Student: The target is ribosomal protein L11 methyltransferase from a termite gut metagenome, possibly just one domain of it.

Target sequence: MNYLEFTFHTIPSTEIIHDVLSAVLGEVGFDSFMEHECGIKGYIPKEAFNKEAMEEALRDFPLDDVRISYIWQEAEDKDWNEEWEKNRQ

Starting nanobody, numbered sequentially along the chain: EVQLQASGGGLVQAGGSLRLSCAASGSSGRIVIIAWYRQSPGKERELVAKSELGIVTYADSVKGRFTISNDAAKNTVDLQMNSLKPEDTAVYYCNALFLKRKVHRPGLAWVWGQGTQVTVSS

The two are predicted to dock like this:
Amino acid sequence: MNYLEFTFHTIPSTEIIHDVLSAVLGEVGFDSFMEHECGIKGYIPKEAFNKEAMEEALRDFPLDDVRISYIWQEAEDKDWNEEWEKNRQ
Amino acid sequence: EVQLQASGGGLVQAGGSLRLSCAASGSSGRIVIIAWYRQSPGKERELVAKSELGIVTYADSVKGRFTISNDAAKNTVDLQMNSLKPEDTAVYYCNALFLKRKVHRPGLAWVWGQGTQVTVSS
């Protein structure tokens, strides 16, 4: 399955803000998330991605005074074994 | 399912005080926003007070008279209303945004409470 990987940055950066952001993005088709320095990474299938819907959801972010920025790239399928092996180390 | 219930309304004379409570039941989530609204007959529902992650704002018409507070023992968010005026007469509602942690991703839900009548006589 072909995915896009988004790296979101938030100001301020807190666990609660990251959790709210993850929930908001889940409503527009993101299906997995990882904690990242000062933000989160989010993953969405290319065929489910709608930039306008995502941007609207970010504009309607329910918390005041939170700035959200992002960059993105195409992602290959995740290597579960490689991530599992890394966490064992 | 998360449910909210507003309570504590009643009849009070001008200058008096009331304390409203908003209680959550069935909740496994965390409240990230809680707000009190009121609606008088023939008027639109208006925001009275909001707490967002502990940051509180008030409508100008109630500043200095109303205070949001938490009661951790009862798991309620209260609205203390002092120096009440006849124009504060309304049905008061509470509304909350819950953050639910799930195994794979968090979820958000807006929930409204049933209203409670506040009547302030002159």

All structures and changes in binding here are predictions, not measurements. What does the first trial, G107F in the binder, do?

Tutor: Computed binding is about the same, so the starting design remains the current lead. G107, in CDR3, only grazes target A23, and the much larger phenylalanine does no more.

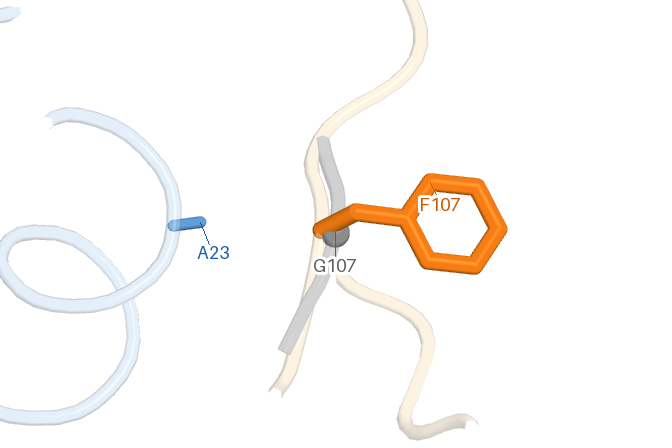
G107F beside target A23, with the old side chain in gray, the new one in orange and target residues in blue. In every panel, a dashed line is a polar contact in that particular model; only those that persist from model to model count as bonds in the text.

Student: What about E52Q, in CDR2?

Tutor: It is predicted to improve binding and gives us a new current lead. Both glutamate and glutamine rest against target L63 and D64 and hydrogen-bond to the D64 backbone. Glutamate, however, puts a negative charge near that aspartate. The neutral amide probably relieves the repulsion while preserving the fit.

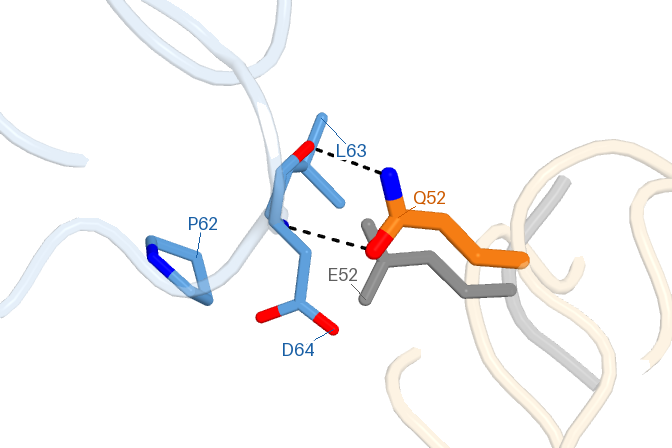
E52Q with target P62, L63 and D64.

Student: And I31L together with Q52E?

Tutor: Computed binding goes down, and neither is kept. Binder position 31, in CDR1, has no steady target contact with either side chain, while Q52E returns the negative charge beside target D64. Given the previous trial, that reversal is the likely cause.

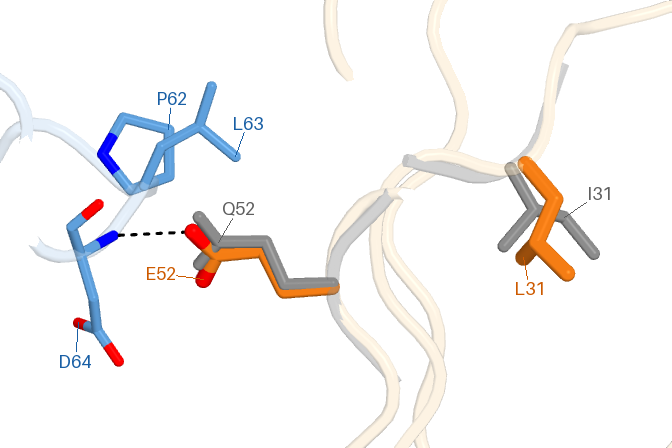
Q52E and I31L, shown with target P62, L63 and D64.

Student: How does L108R, in CDR3, fare?

Tutor: It is predicted to destabilize the complex greatly, so leucine stays. L108 lies against V20 and A23, a nonpolar patch on a target helix. The arginine variant cannot be placed reliably, so its contacts are unknown, but burying a charge there would plausibly be costly.

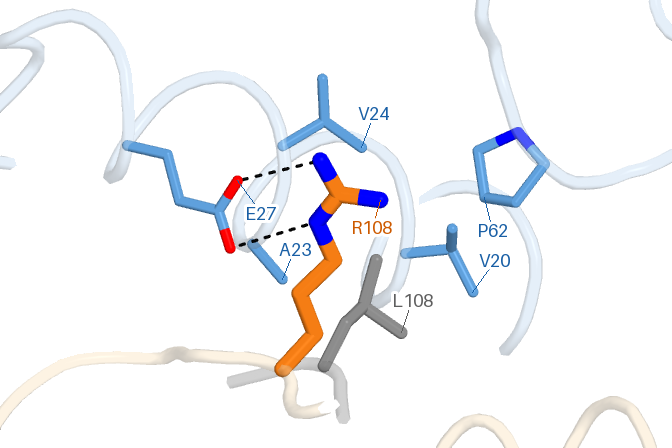
L108R among target V20, A23, V24, E27 and P62.

Student: What happens with K102Y and L108F?

Tutor: The pair is computed to be strongly unfavorable and is dropped. Binder K102 has no lasting contact to lose, whereas L108 sits on target V20 and A23. The variant has no dependable pose. An aromatic ring may be too bulky for that patch, though the trial does not separate the substitutions.

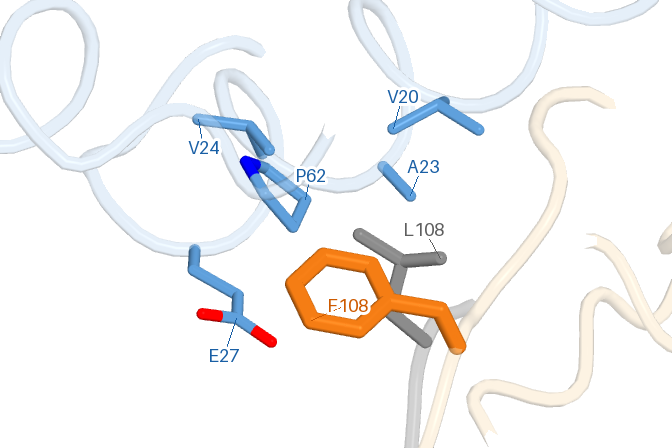
L108F with target V20, A23, V24, E27 and P62.

Student: Suppose I33Y in CDR1 comes with P106D in CDR3?

Tutor: Computed binding falls sharply, and the current lead stands. Binder I33 touches target L63, and binder P106 touches target D19 and S22. No trustworthy arrangement emerges for the variant. Tyrosine might crowd L63, or aspartate might repel D19, but neither can be singled out.

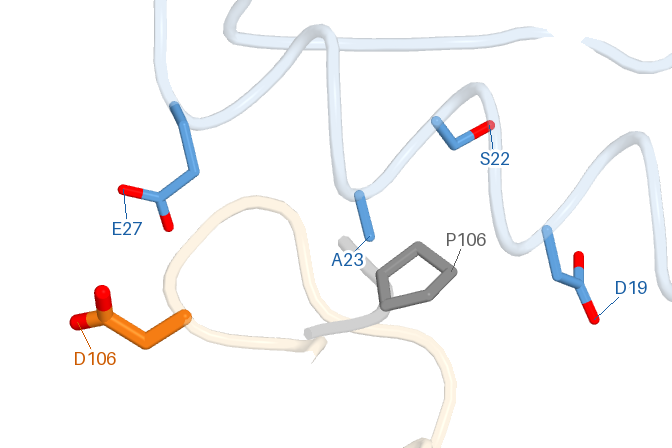
P106D, with the variant laid onto the earlier design's pose, near target D19, S22, A23 and E27.

Student: What does L108N do?

Tutor: It is predicted to impair binding severely and is discarded. Again the pose is uncertain. Asparagine is close to leucine in size but polar, so it would presumably cover target V20 and A23 poorly. Taken together, the variants at binder position 108 suggest a need for both nonpolar character and leucine's shape.

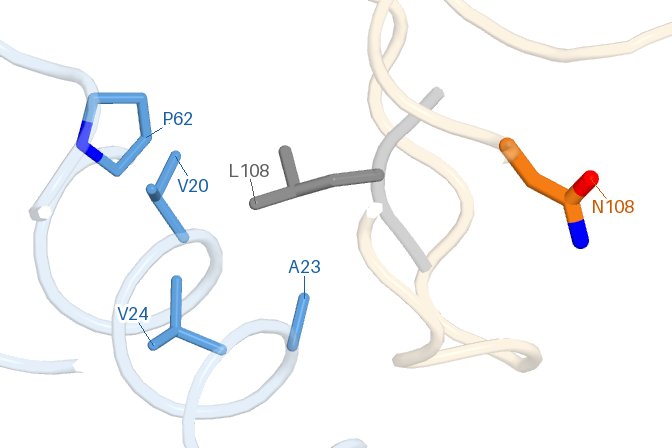
L108N, with the variant superimposed on the earlier design's pose, beside target V20, A23, V24 and P62.

Student: And Q52V?

Tutor: That is computed to be highly unfavorable, so glutamine stays. The variant's contacts cannot be assigned with confidence. Valine is short and branched, and its side chain cannot hydrogen-bond, so it may lose glutamine's hold on target L63 and the D64 backbone with nothing to compensate.

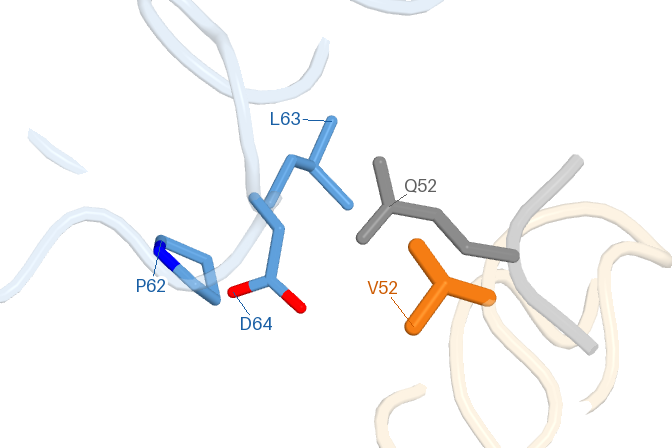
Q52V next to target P62, L63 and D64.

Student: What comes of combining R30Y and L97F?

Tutor: They are predicted to destabilize the complex substantially, and both are left behind. In the current lead, binder R30 leans on target I16, and binder L97 on target P62. Rigid rings may fit one or both sites badly, but with two substitutions and no reliable pose, that is conjecture.

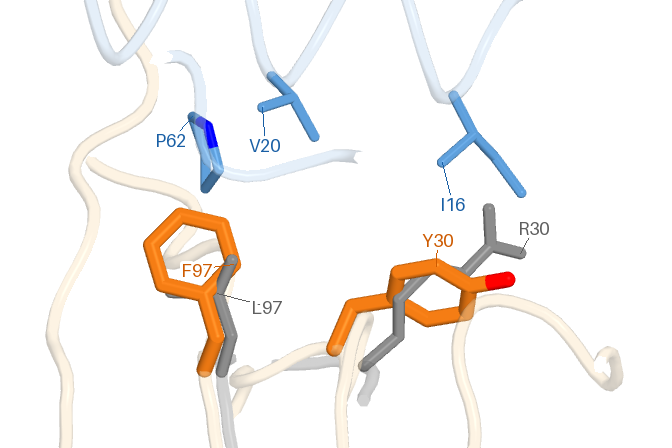
L97F and R30Y with target I16, V20 and P62.

Student: How about R105N, in CDR3?

Tutor: Computed binding hardly moves, and the current lead keeps arginine. R105 touches target G26 and F33, while the shorter asparagine touches only F33. The G26 contact seems to be worth little in this design.

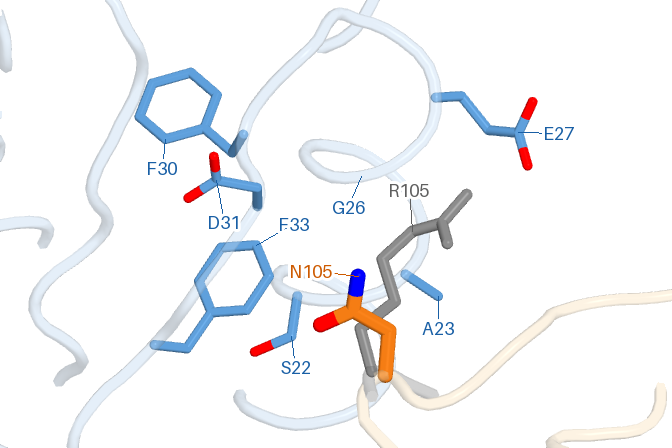
R105N with target residues including G26, E27 and F33.

Student: And R105S with P106G?

Tutor: The pair is computed to be roughly neutral and is not adopted. Serine gives up arginine's contacts with target G26 and F33. Glycine loses proline's contacts with target D19 and S22 and merely brushes E27. Meanwhile binder V32 settles against target I16, which may offset those losses.

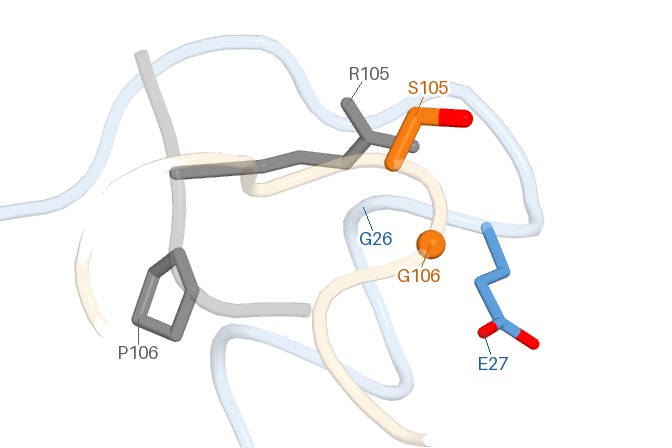
P106G and R105S near target G26 and E27, with the old binder laid onto the new pose.

Student: What is the effect of L53V, in CDR2?

Tutor: It is predicted to impair binding, so leucine is retained. Both side chains meet target I16, though the shorter valine may cover it less well. Elsewhere, binder V32 gains a contact with target V20, and binder P106 loses its contact with target D19. These shifts do not clearly explain the result.

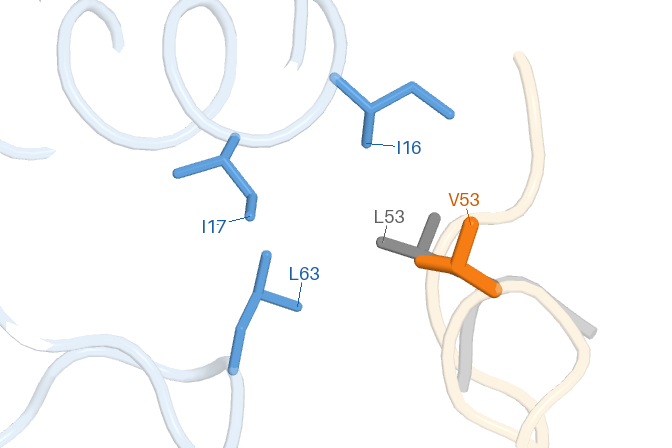
L53V beside target I16, I17 and L63.

Student: What about K100Y and P106H, both in CDR3?

Tutor: Together they are predicted to stabilize the complex, and both join E52Q in the current lead. Neither lysine nor tyrosine at binder position 100 steadily touches the target. H106 keeps proline's contact with target D19 and exchanges S22 for A23. Histidine's polar ring may suit a spot between an acid and a small nonpolar residue, but Y100 could also influence the loop's shape, so the credit belongs to the pair.

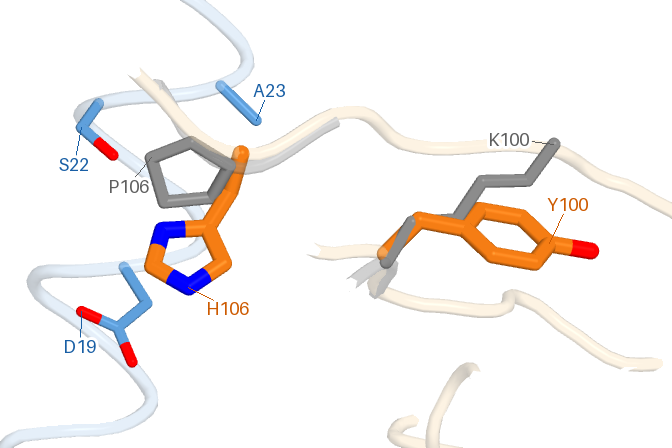
P106H and K100Y with target D19, S22 and A23.

Student: What does G107F do in this background?

Tutor: Computed binding goes up, and F107 enters the current lead. Glycine skims target A23, and phenylalanine only skims A23 and E27. The clearer changes are elsewhere: binder L99 now reaches target I16, and binder R105 hydrogen-bonds to the backbone of target A23 and G26.

Replacing a flexible glycine may settle CDR3 into a better-fitting shape. The same substitution is neutral in the starting design, so its value appears to depend on those adopted since.

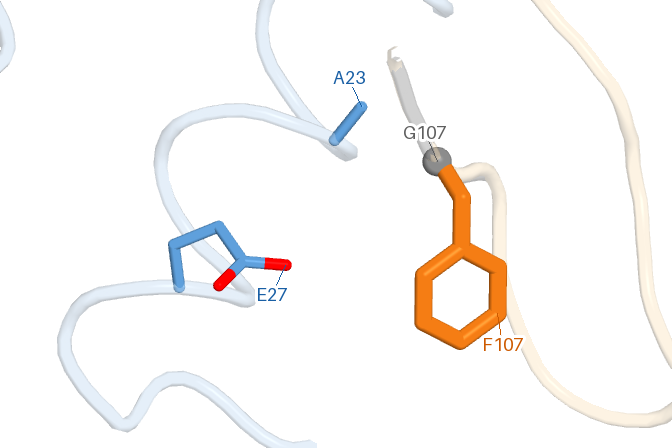
G107F beside target A23 and E27.

Student: How does I34S, in CDR1, compare?

Tutor: It is predicted to leave binding essentially unchanged and is not carried forward. Neither isoleucine nor serine makes a persistent target contact here, which fits the lack of effect.

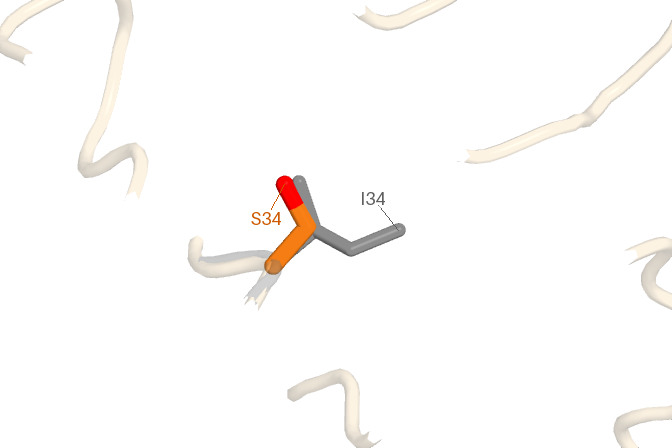
I34S, with no target residue close enough to be drawn.

Student: And I55V plus V56P, in CDR2?

Tutor: Computed binding stays about level, so the current lead is unchanged. Neither binder position engages the target steadily, before or after. Even proline, which restricts the backbone, appears to be tolerated in this pair.

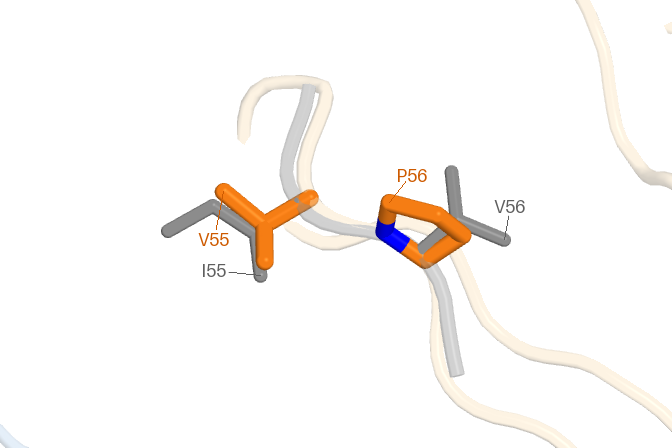
I55V and V56P, with no target residue near enough to show.

Student: What happens with L99Y, in CDR3?

Tutor: It is computed to be unfavorable, and leucine stays. L99 spans target I16, D19 and V20, whereas tyrosine misses V20. Binder R105 also loses its packing against target G26 and its hydrogen bonds to the A23 and G26 backbone. Binder H106 picks up target S22 and F33, apparently without making up the difference. The larger ring probably shifts the loop along the helix.

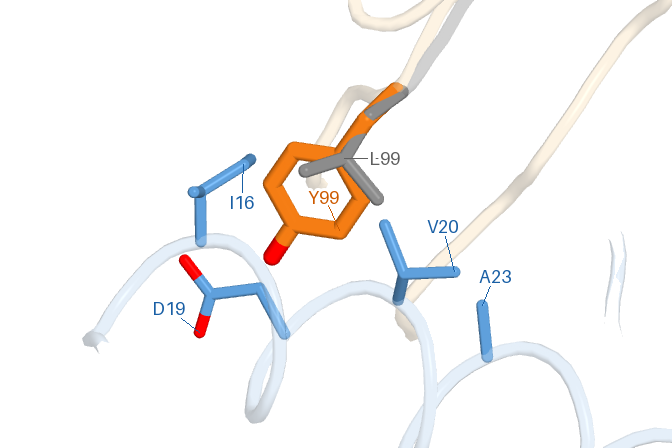
L99Y with target I16, D19, V20 and A23.

Student: What about Q52I with H106N?

Tutor: The combination is computed to be about neutral and is not kept. The binder, however, adopts a different pose. Position 52 leaves target L63 and D64, losing its hydrogen bond, and isoleucine only lightly touches target V20, A23 and E27. Binder position 106 leaves target D19 and A23, and its backbone hydrogen-bonds to that of target F33. The result therefore does not show that isoleucine can do glutamine's job at the original site.

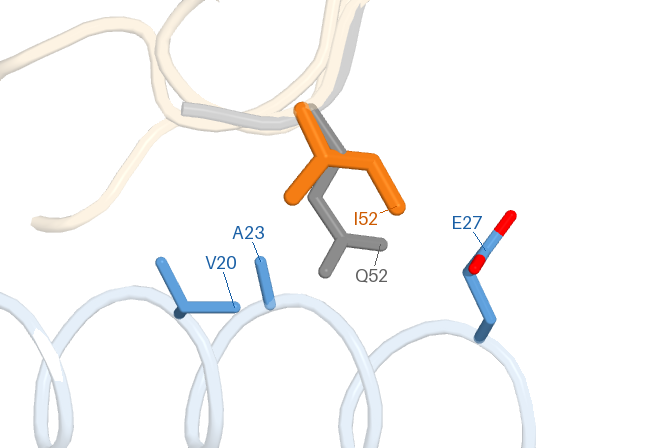
Q52I near target V20, A23 and E27, with the old binder superimposed on the new pose.

Student: Which design comes out best overall?

Tutor: The one carrying E52Q, K100Y, P106H and G107F. Its computed binding is far better than the starting design's, and its interface is predicted with confidence.

Final sequence: EVQLQASGGGLVQAGGSLRLSCAASGSSGRIVIIAWYRQSPGKERELVAKSQLGIVTYADSVKGRFTISNDAAKNTVDLQMNSLKPEDTAVYYCNALFLYRKVHRHFLAWVWGQGTQVTVSS

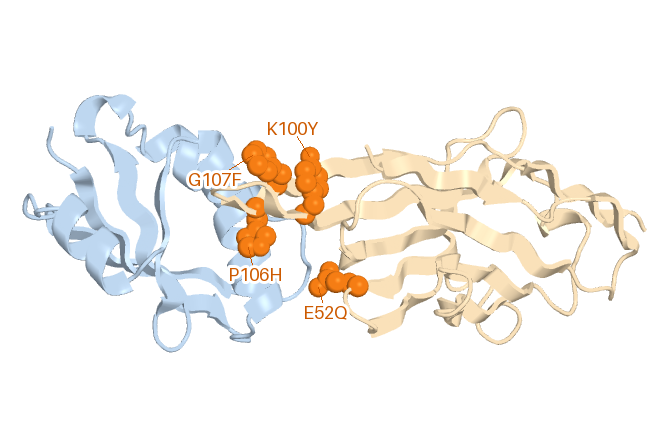
The whole final complex, with the target in pale blue, the binder in pale orange and the side chains that differ from the start as orange spheres.

Student: So what does this target want from a binder?

Tutor: The predictions favor covering two regions. On the target's helical surface, they favor leucines: binder L108 on V20 and A23, binder L99 on I16, D19 and V20, and binder L53 on I16. Binder R30 and V32 also surround target I16. Binder H106, favored together with Y100, lies on target D19 and A23. With F107 beside it, binder R105 hydrogen-bonds to the target backbone at A23 and G26 and forms a salt bridge with E27, although that arginine is replaceable in an earlier design.

On the target's loop, nonpolar binder residues L97 and I33 cover P62 and L63, respectively. Target D64 is met by a positive charge, the salt bridge from binder K50, and by a neutral hydrogen-bonding partner, binder Q52.

The predictions argue against an acid or valine at binder position 52, a charged or polar residue at 108, a shorter side chain at 53 and tyrosine at 99. Aromatic rings at 30, 33, 97 and 108 and aspartate at 106 are also suspect, though each appears only alongside another substitution.